# Exploring mutations in a minibinder against glutaredoxin 2

The target was glutaredoxin 2 from Caballeronia.

Target sequence: MTSKPGATFTLYGRAWCHLCEDMRAELEPIAARHGLGVEWIDIDEDPLLEARYDERVPVLALDGVELCQYRLDVDAVHAALSQRRARAS

Starting binder sequence: NREIAILIEKYIKEDIELAARLGLSPEQIKRIKKLARKEYKVHYKLGKEKGAKTAEEFERAFEEVRRRMAERIRALR

Every structure and outcome described here was a computer prediction, and none was measured in a laboratory.

## Mutant 1

Mutating binder lysine 38 to tryptophan was predicted to diminish binding greatly. The lysine had formed salt bridges with target Glu50 and Asp54 and rested against Arg14, whereas the mutant could not be placed reliably on the target. A bulky, neutral ring probably suited this charged patch poorly.

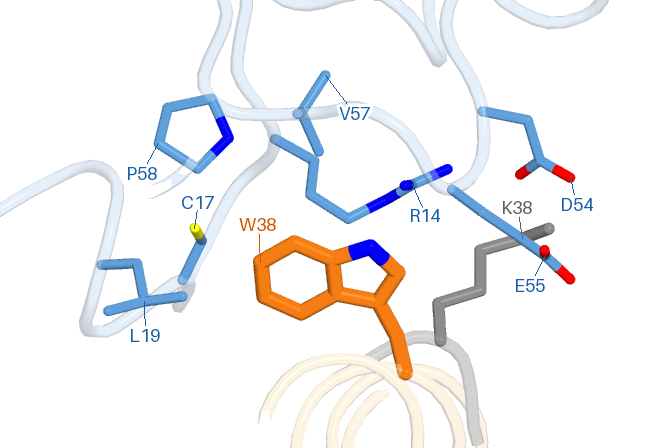
Lysine 38 to tryptophan, with the old side chain gray, the new one orange, and target residues including Arg14, Asp54 and Glu55 blue. Dashes in these pictures mark polar contacts in a single prediction; the text follows the consensus of the predictions, so the two can differ.

## Mutant 2

With binder lysine 45 changed to aspartate, predicted affinity was far lower. Lys45 had made a salt bridge with target Glu55, and no dependable binding arrangement emerged for the mutant. Reversing the charge likely turned attraction into repulsion.

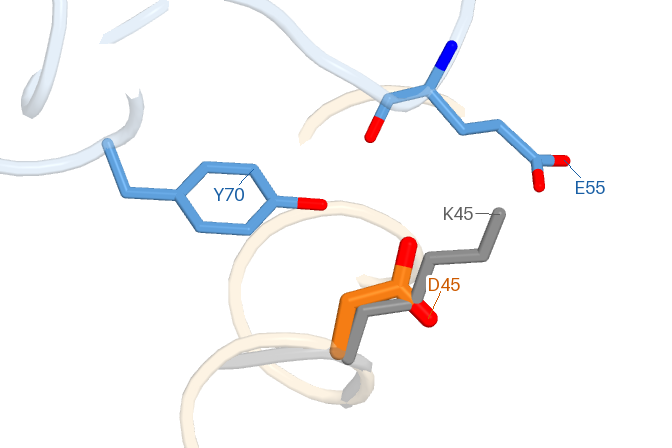
Lysine 45 to aspartate, overlaid on the earlier design's pose beside target Glu55 and Tyr70.

## Mutant 3

Changing binder lysine 41 to histidine made computed binding go down. Histidine still lay against target Glu55, but a hydrogen bond replaced the salt bridge. Because histidine is mostly uncharged at neutral pH, this suggested that a full positive charge mattered here.

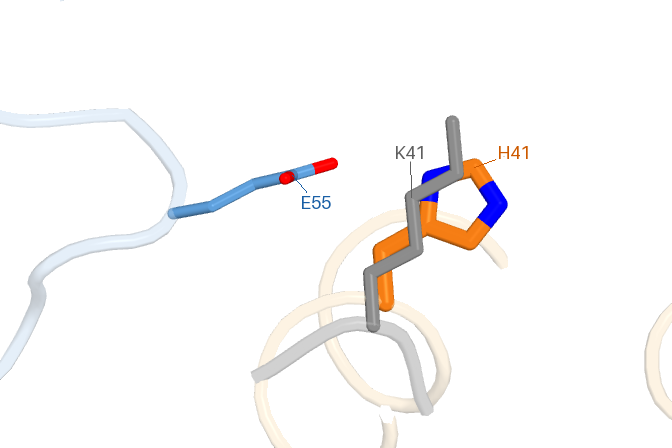
Lysine 41 to histidine, with target Glu55.

## Mutant 4

The binder mutation of glutamate 49 to lysine was predicted to be tolerated, with no clear gain, so the starting design remained the current lead. Both side chains leaned on target Tyr70, a contact apparently indifferent to the sign of the charge.

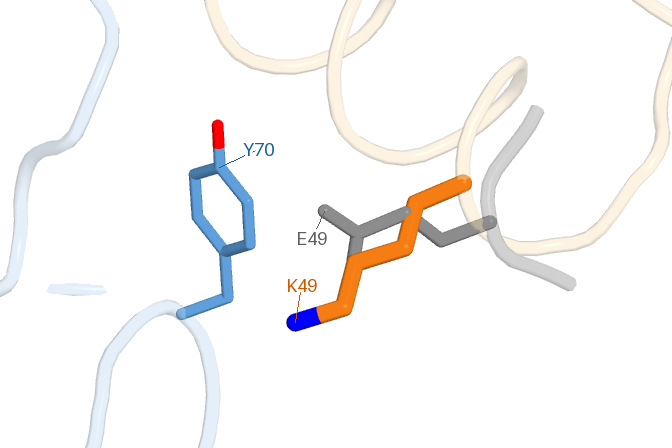
Glutamate 49 to lysine, near target Tyr70.

## Mutant 5

Mutating binder lysine 45 to proline was predicted to be severely damaging. The lysine's pairing with target Glu55 was removed, and the modelled complex became uncertain. Proline also lacks the backbone hydrogen that a helix relies on, so it may have distorted the binder's second helix.

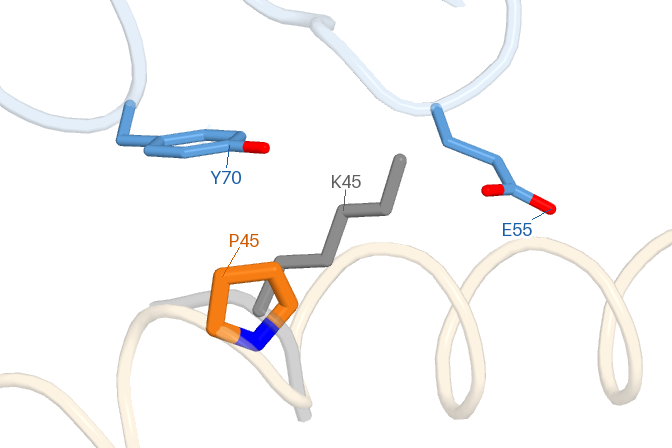
Lysine 45 to proline, superimposed on the earlier design's pose with target Glu55 and Tyr70.

## Mutant 6

With valine 42 changed to tyrosine, the binder was predicted to bind much more weakly. Valine had nestled against target Glu55 and Tyr70, but the mutant found no convincing placement. The space was probably too tight for an aromatic ring.

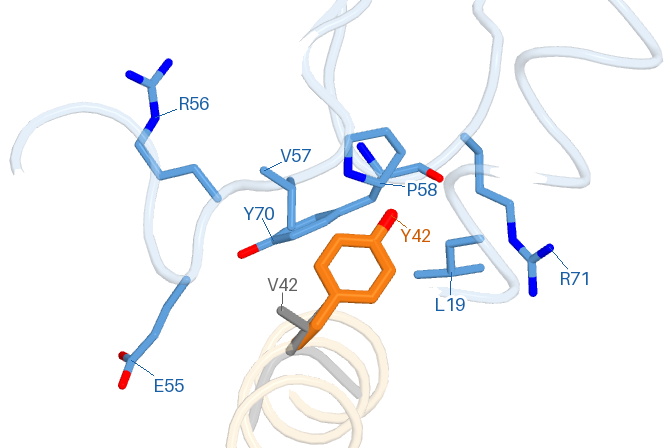
Valine 42 to tyrosine, overlaid on the earlier design's pose among target Leu19, Glu55, Val57 and Tyr70.

## Mutant 7

Changing binder valine 42 to methionine lowered predicted affinity. Methionine touched target Leu19 and Val57 in place of Glu55 and Tyr70. Binder Lys41 and Lys45 also stopped packing against target Glu55, and binder His43 lost its hydrogen bond to target His18. Like tyrosine, the longer side chain seemed to disturb a fit that compact valine allowed.

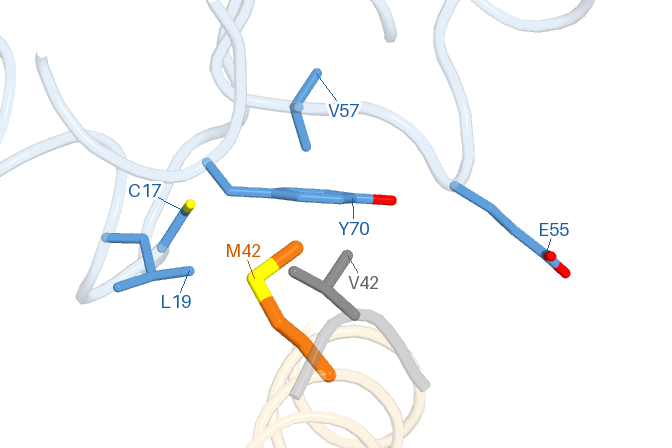
Valine 42 to methionine, with target Cys17, Leu19, Glu55, Val57 and Tyr70.

## Mutant 8

Mutating binder lysine 41 to arginine was predicted to boost binding, and this mutant became the current lead. Arginine kept the packing and salt bridge with target Glu55. Binder Lys38 now also paired with Glu55 and no longer sat close to the target's positive Arg14, although binder His43 lost its hydrogen bond to target His18. Unlike histidine, arginine retained a full charge, and its broad tip may have suited this acidic patch better than lysine's.

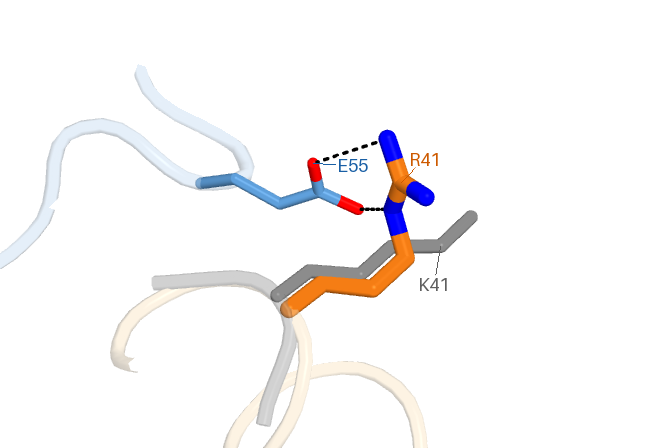
Lysine 41 to arginine, beside target Glu55.

## Mutant 9

When binder aspartate 15 was changed to leucine, computed binding went up, and the mutation joined Arg41 in the current lead. Neither residue, on the first helix, made a lasting contact with the target. Elsewhere, binder Lys38 switched from target Glu55 to Glu50, close to Arg14 again, while binder Lys34 lost a salt bridge with Glu50. These shifts did not clearly explain the gain. Leucine favors helices more than aspartate does, so it may have steadied the binder's fold.

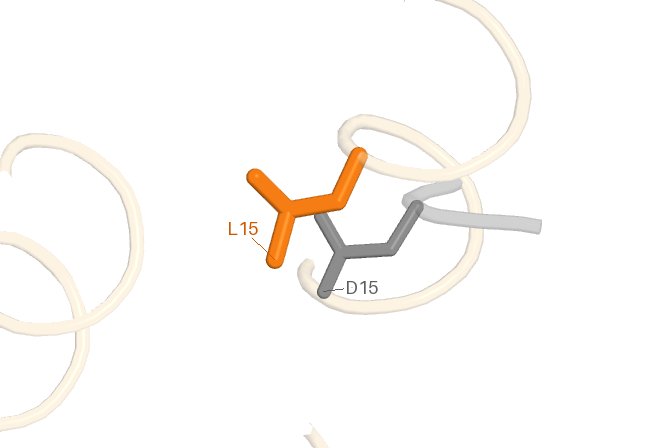
Aspartate 15 to leucine, with no target residue near enough to be drawn.

## Mutant 10

Changing binder methionine 69 to alanine was predicted to diminish binding sharply. Both residues, on the third helix, contacted target Trp16, and binder Arg72 even gained a hydrogen bond to that tryptophan's backbone. The contacts alone therefore did not account for the loss, but alanine presumably covered much less of the large ring.

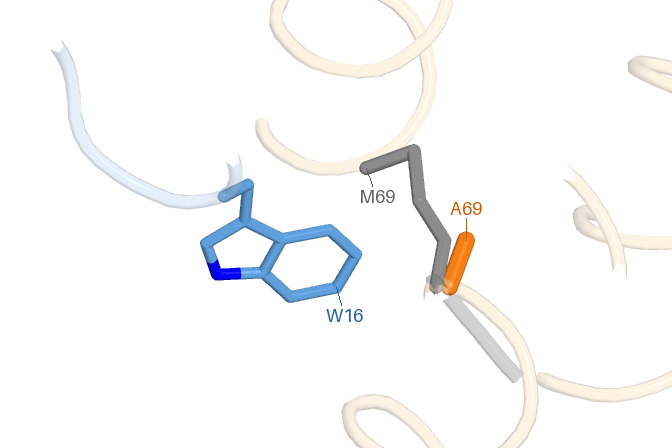
Methionine 69 to alanine, with target Trp16.

## Mutant 11

With binder glutamate 49 mutated to alanine, predicted affinity was lower. In the current lead the glutamate only grazed target Tyr70, and alanine made no consistent contact. Binder Lys38 also lost its salt bridge with target Glu50, hinting at an indirect effect.

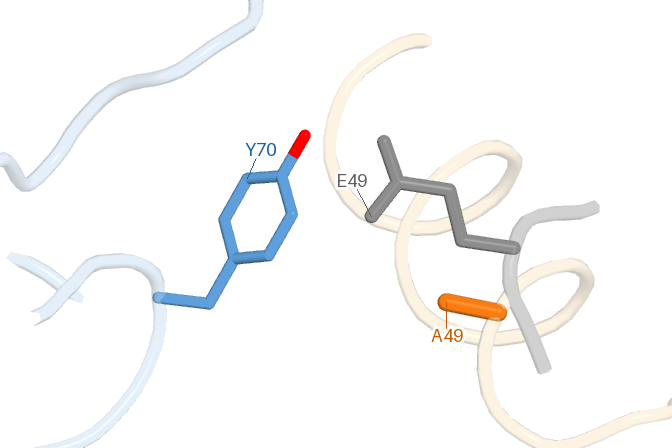
Glutamate 49 to alanine, near target Tyr70.

## Mutant 12

The binder mutation of glutamate 49 to tyrosine was predicted to be damaging. The new ring did not settle against target Tyr70, and the bridge from binder Lys38 to target Glu50 again disappeared. Since lysine had been tolerated in the starting design, this position may have preferred a long, charged side chain of either sign.

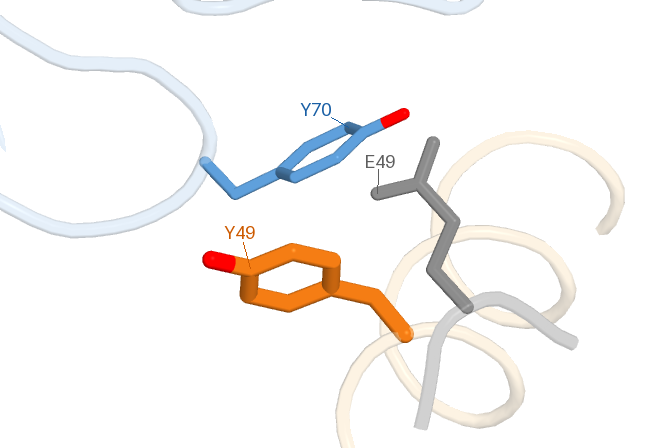
Glutamate 49 to tyrosine, with target Tyr70.

## Mutant 13

Mutating binder glutamate 39 to asparagine was predicted to be advantageous, and it was carried forward with Leu15 and Arg41. Glutamate had hydrogen bonded to target His18, including its backbone. Asparagine bonded to the backbone of target Trp16 instead, while keeping contact with Cys17. A shorter, neutral amide, able to both donate and accept hydrogen bonds, plausibly matched this loop better.

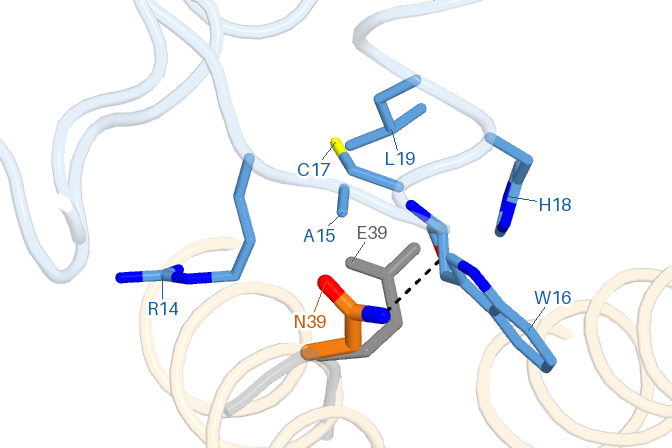
Glutamate 39 to asparagine, beside the target stretch from Arg14 to Leu19.

## Mutant 14

Changing binder glutamate 64 to proline made computed binding go down. Glutamate had rested on target His18, which proline scarcely reached. Binder Asn39 gained a hydrogen bond to the backbone of target Ala15, and binder Arg41 regained a salt bridge with target Glu55 that the current lead lacked. Reduced packing and strain in the third helix may have outweighed those additions.

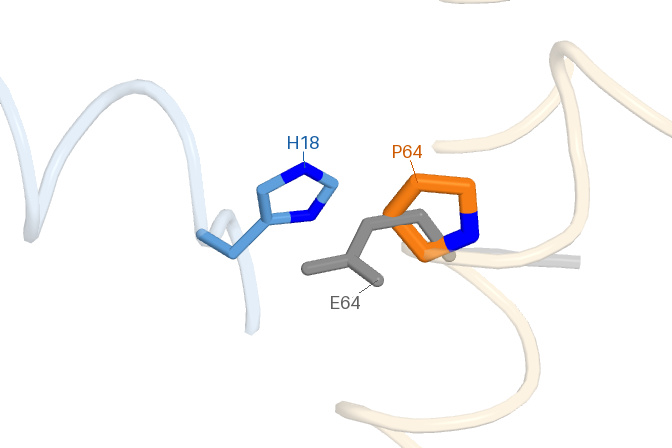
Glutamate 64 to proline, near target His18.

## Mutant 15

Mutating binder arginine 72 to lysine left predicted affinity essentially unchanged, and the current lead kept arginine. Either residue lay along target Trp16 and formed a salt bridge with Glu21. A long side chain with a positive tip appeared to be enough.

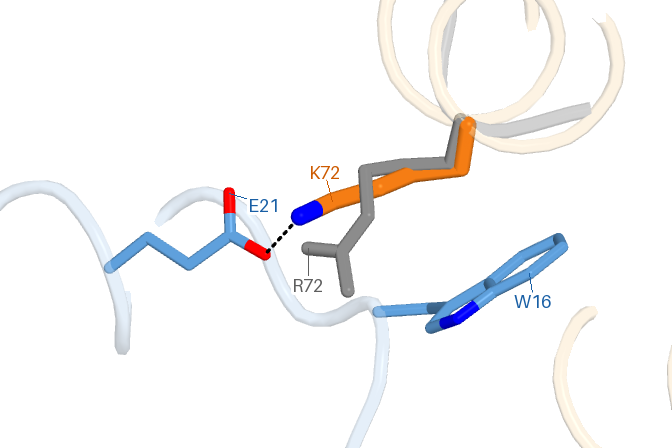
Arginine 72 to lysine, with target Trp16 and Glu21.

## Mutant 16

Changing binder leucine 46 to tyrosine was predicted to be neutral, and it was not adopted. Tyrosine preserved the contact with target Tyr70 and also reached Leu19 and Arg71, while binder Lys50 no longer sat near the like charge of Arg71. These seemingly helpful changes brought no evident benefit, a reminder that a wider footprint need not raise predicted affinity.

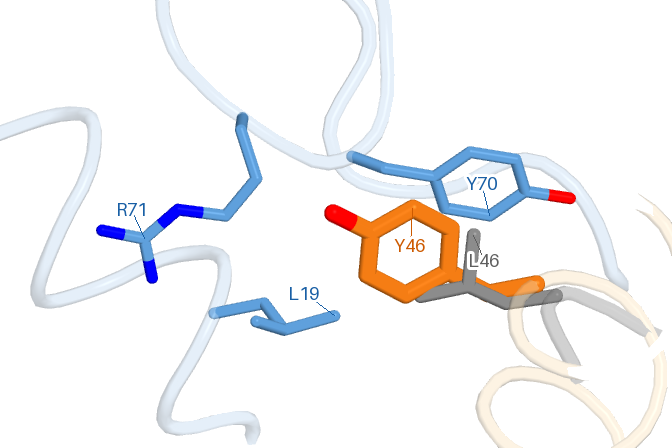
Leucine 46 to tyrosine, among target Leu19, Tyr70 and Arg71.

## Mutant 17

With isoleucine 73 mutated to arginine, the binder was predicted to bind far more weakly. Isoleucine had packed against target Trp16, whereas arginine merely brushed it. Salt bridges also shuffled: binder Lys38 left target Asp44 and Glu50 for Asp54, binder Arg41 lost Asp54, and binder Lys34 picked up Glu50. The likeliest cause of the drop was putting a charge into the hydrophobic cluster around the tryptophan.

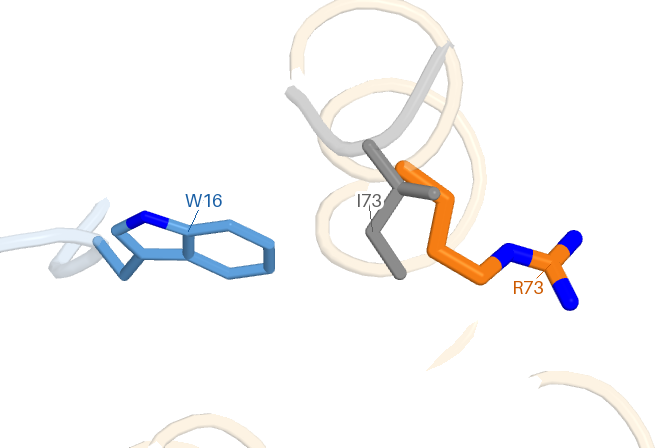
Isoleucine 73 to arginine, beside target Trp16.

## The final design

The best design was mutant 13, which combined aspartate 15 to leucine, glutamate 39 to asparagine and lysine 41 to arginine. It was predicted to bind far more tightly than the starting design, and its interface was modelled with confidence.

Final binder sequence: NREIAILIEKYIKELIELAARLGLSPEQIKRIKKLARKNYRVHYKLGKEKGAKTAEEFERAFEEVRRRMAERIRALR

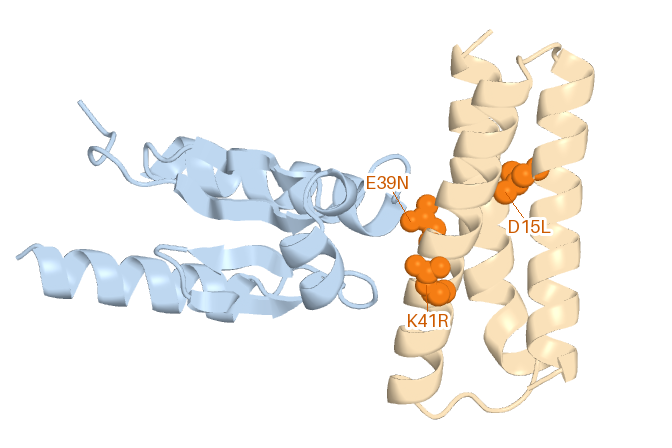
The whole final complex, with the target pale blue, the binder pale orange, and side chains that differ from the start as orange spheres.

## What this target wants from a binder

The predictions favored a hydrophobic cradle for target Trp16, built from binder Ile32, Leu35, Met69, Ile73 and Leu76. Beside it, they preferred asparagine to glutamate at binder position 39, where it bonded to the target's loop backbone. Binder Glu64, Val65 and Arg68 covered target His18, while Arg68 paired with target Glu21 and Asp22. Either arginine or lysine served at binder position 72.

Along the second helix, the predictions favored positive side chains at binder positions 38, 41 and 45, with arginine the best tried at 41. In the final model, Lys38 paired with target Asp44 and Glu50, Arg41 paired with target Asp54, and Lys45 lay against target Glu55. Near target Tyr70, binder position 42 did best with compact valine, while position 46 accepted leucine or tyrosine. Outside the main interface, leucine was favored over aspartate at binder position 15, as was a long, charged residue at 49.

The binder changes to avoid, by these predictions, were shrinking Met69, putting a charge at 73, enlarging Val42, removing the positive charges facing the target's acidic patch, and placing proline in the contacting helices.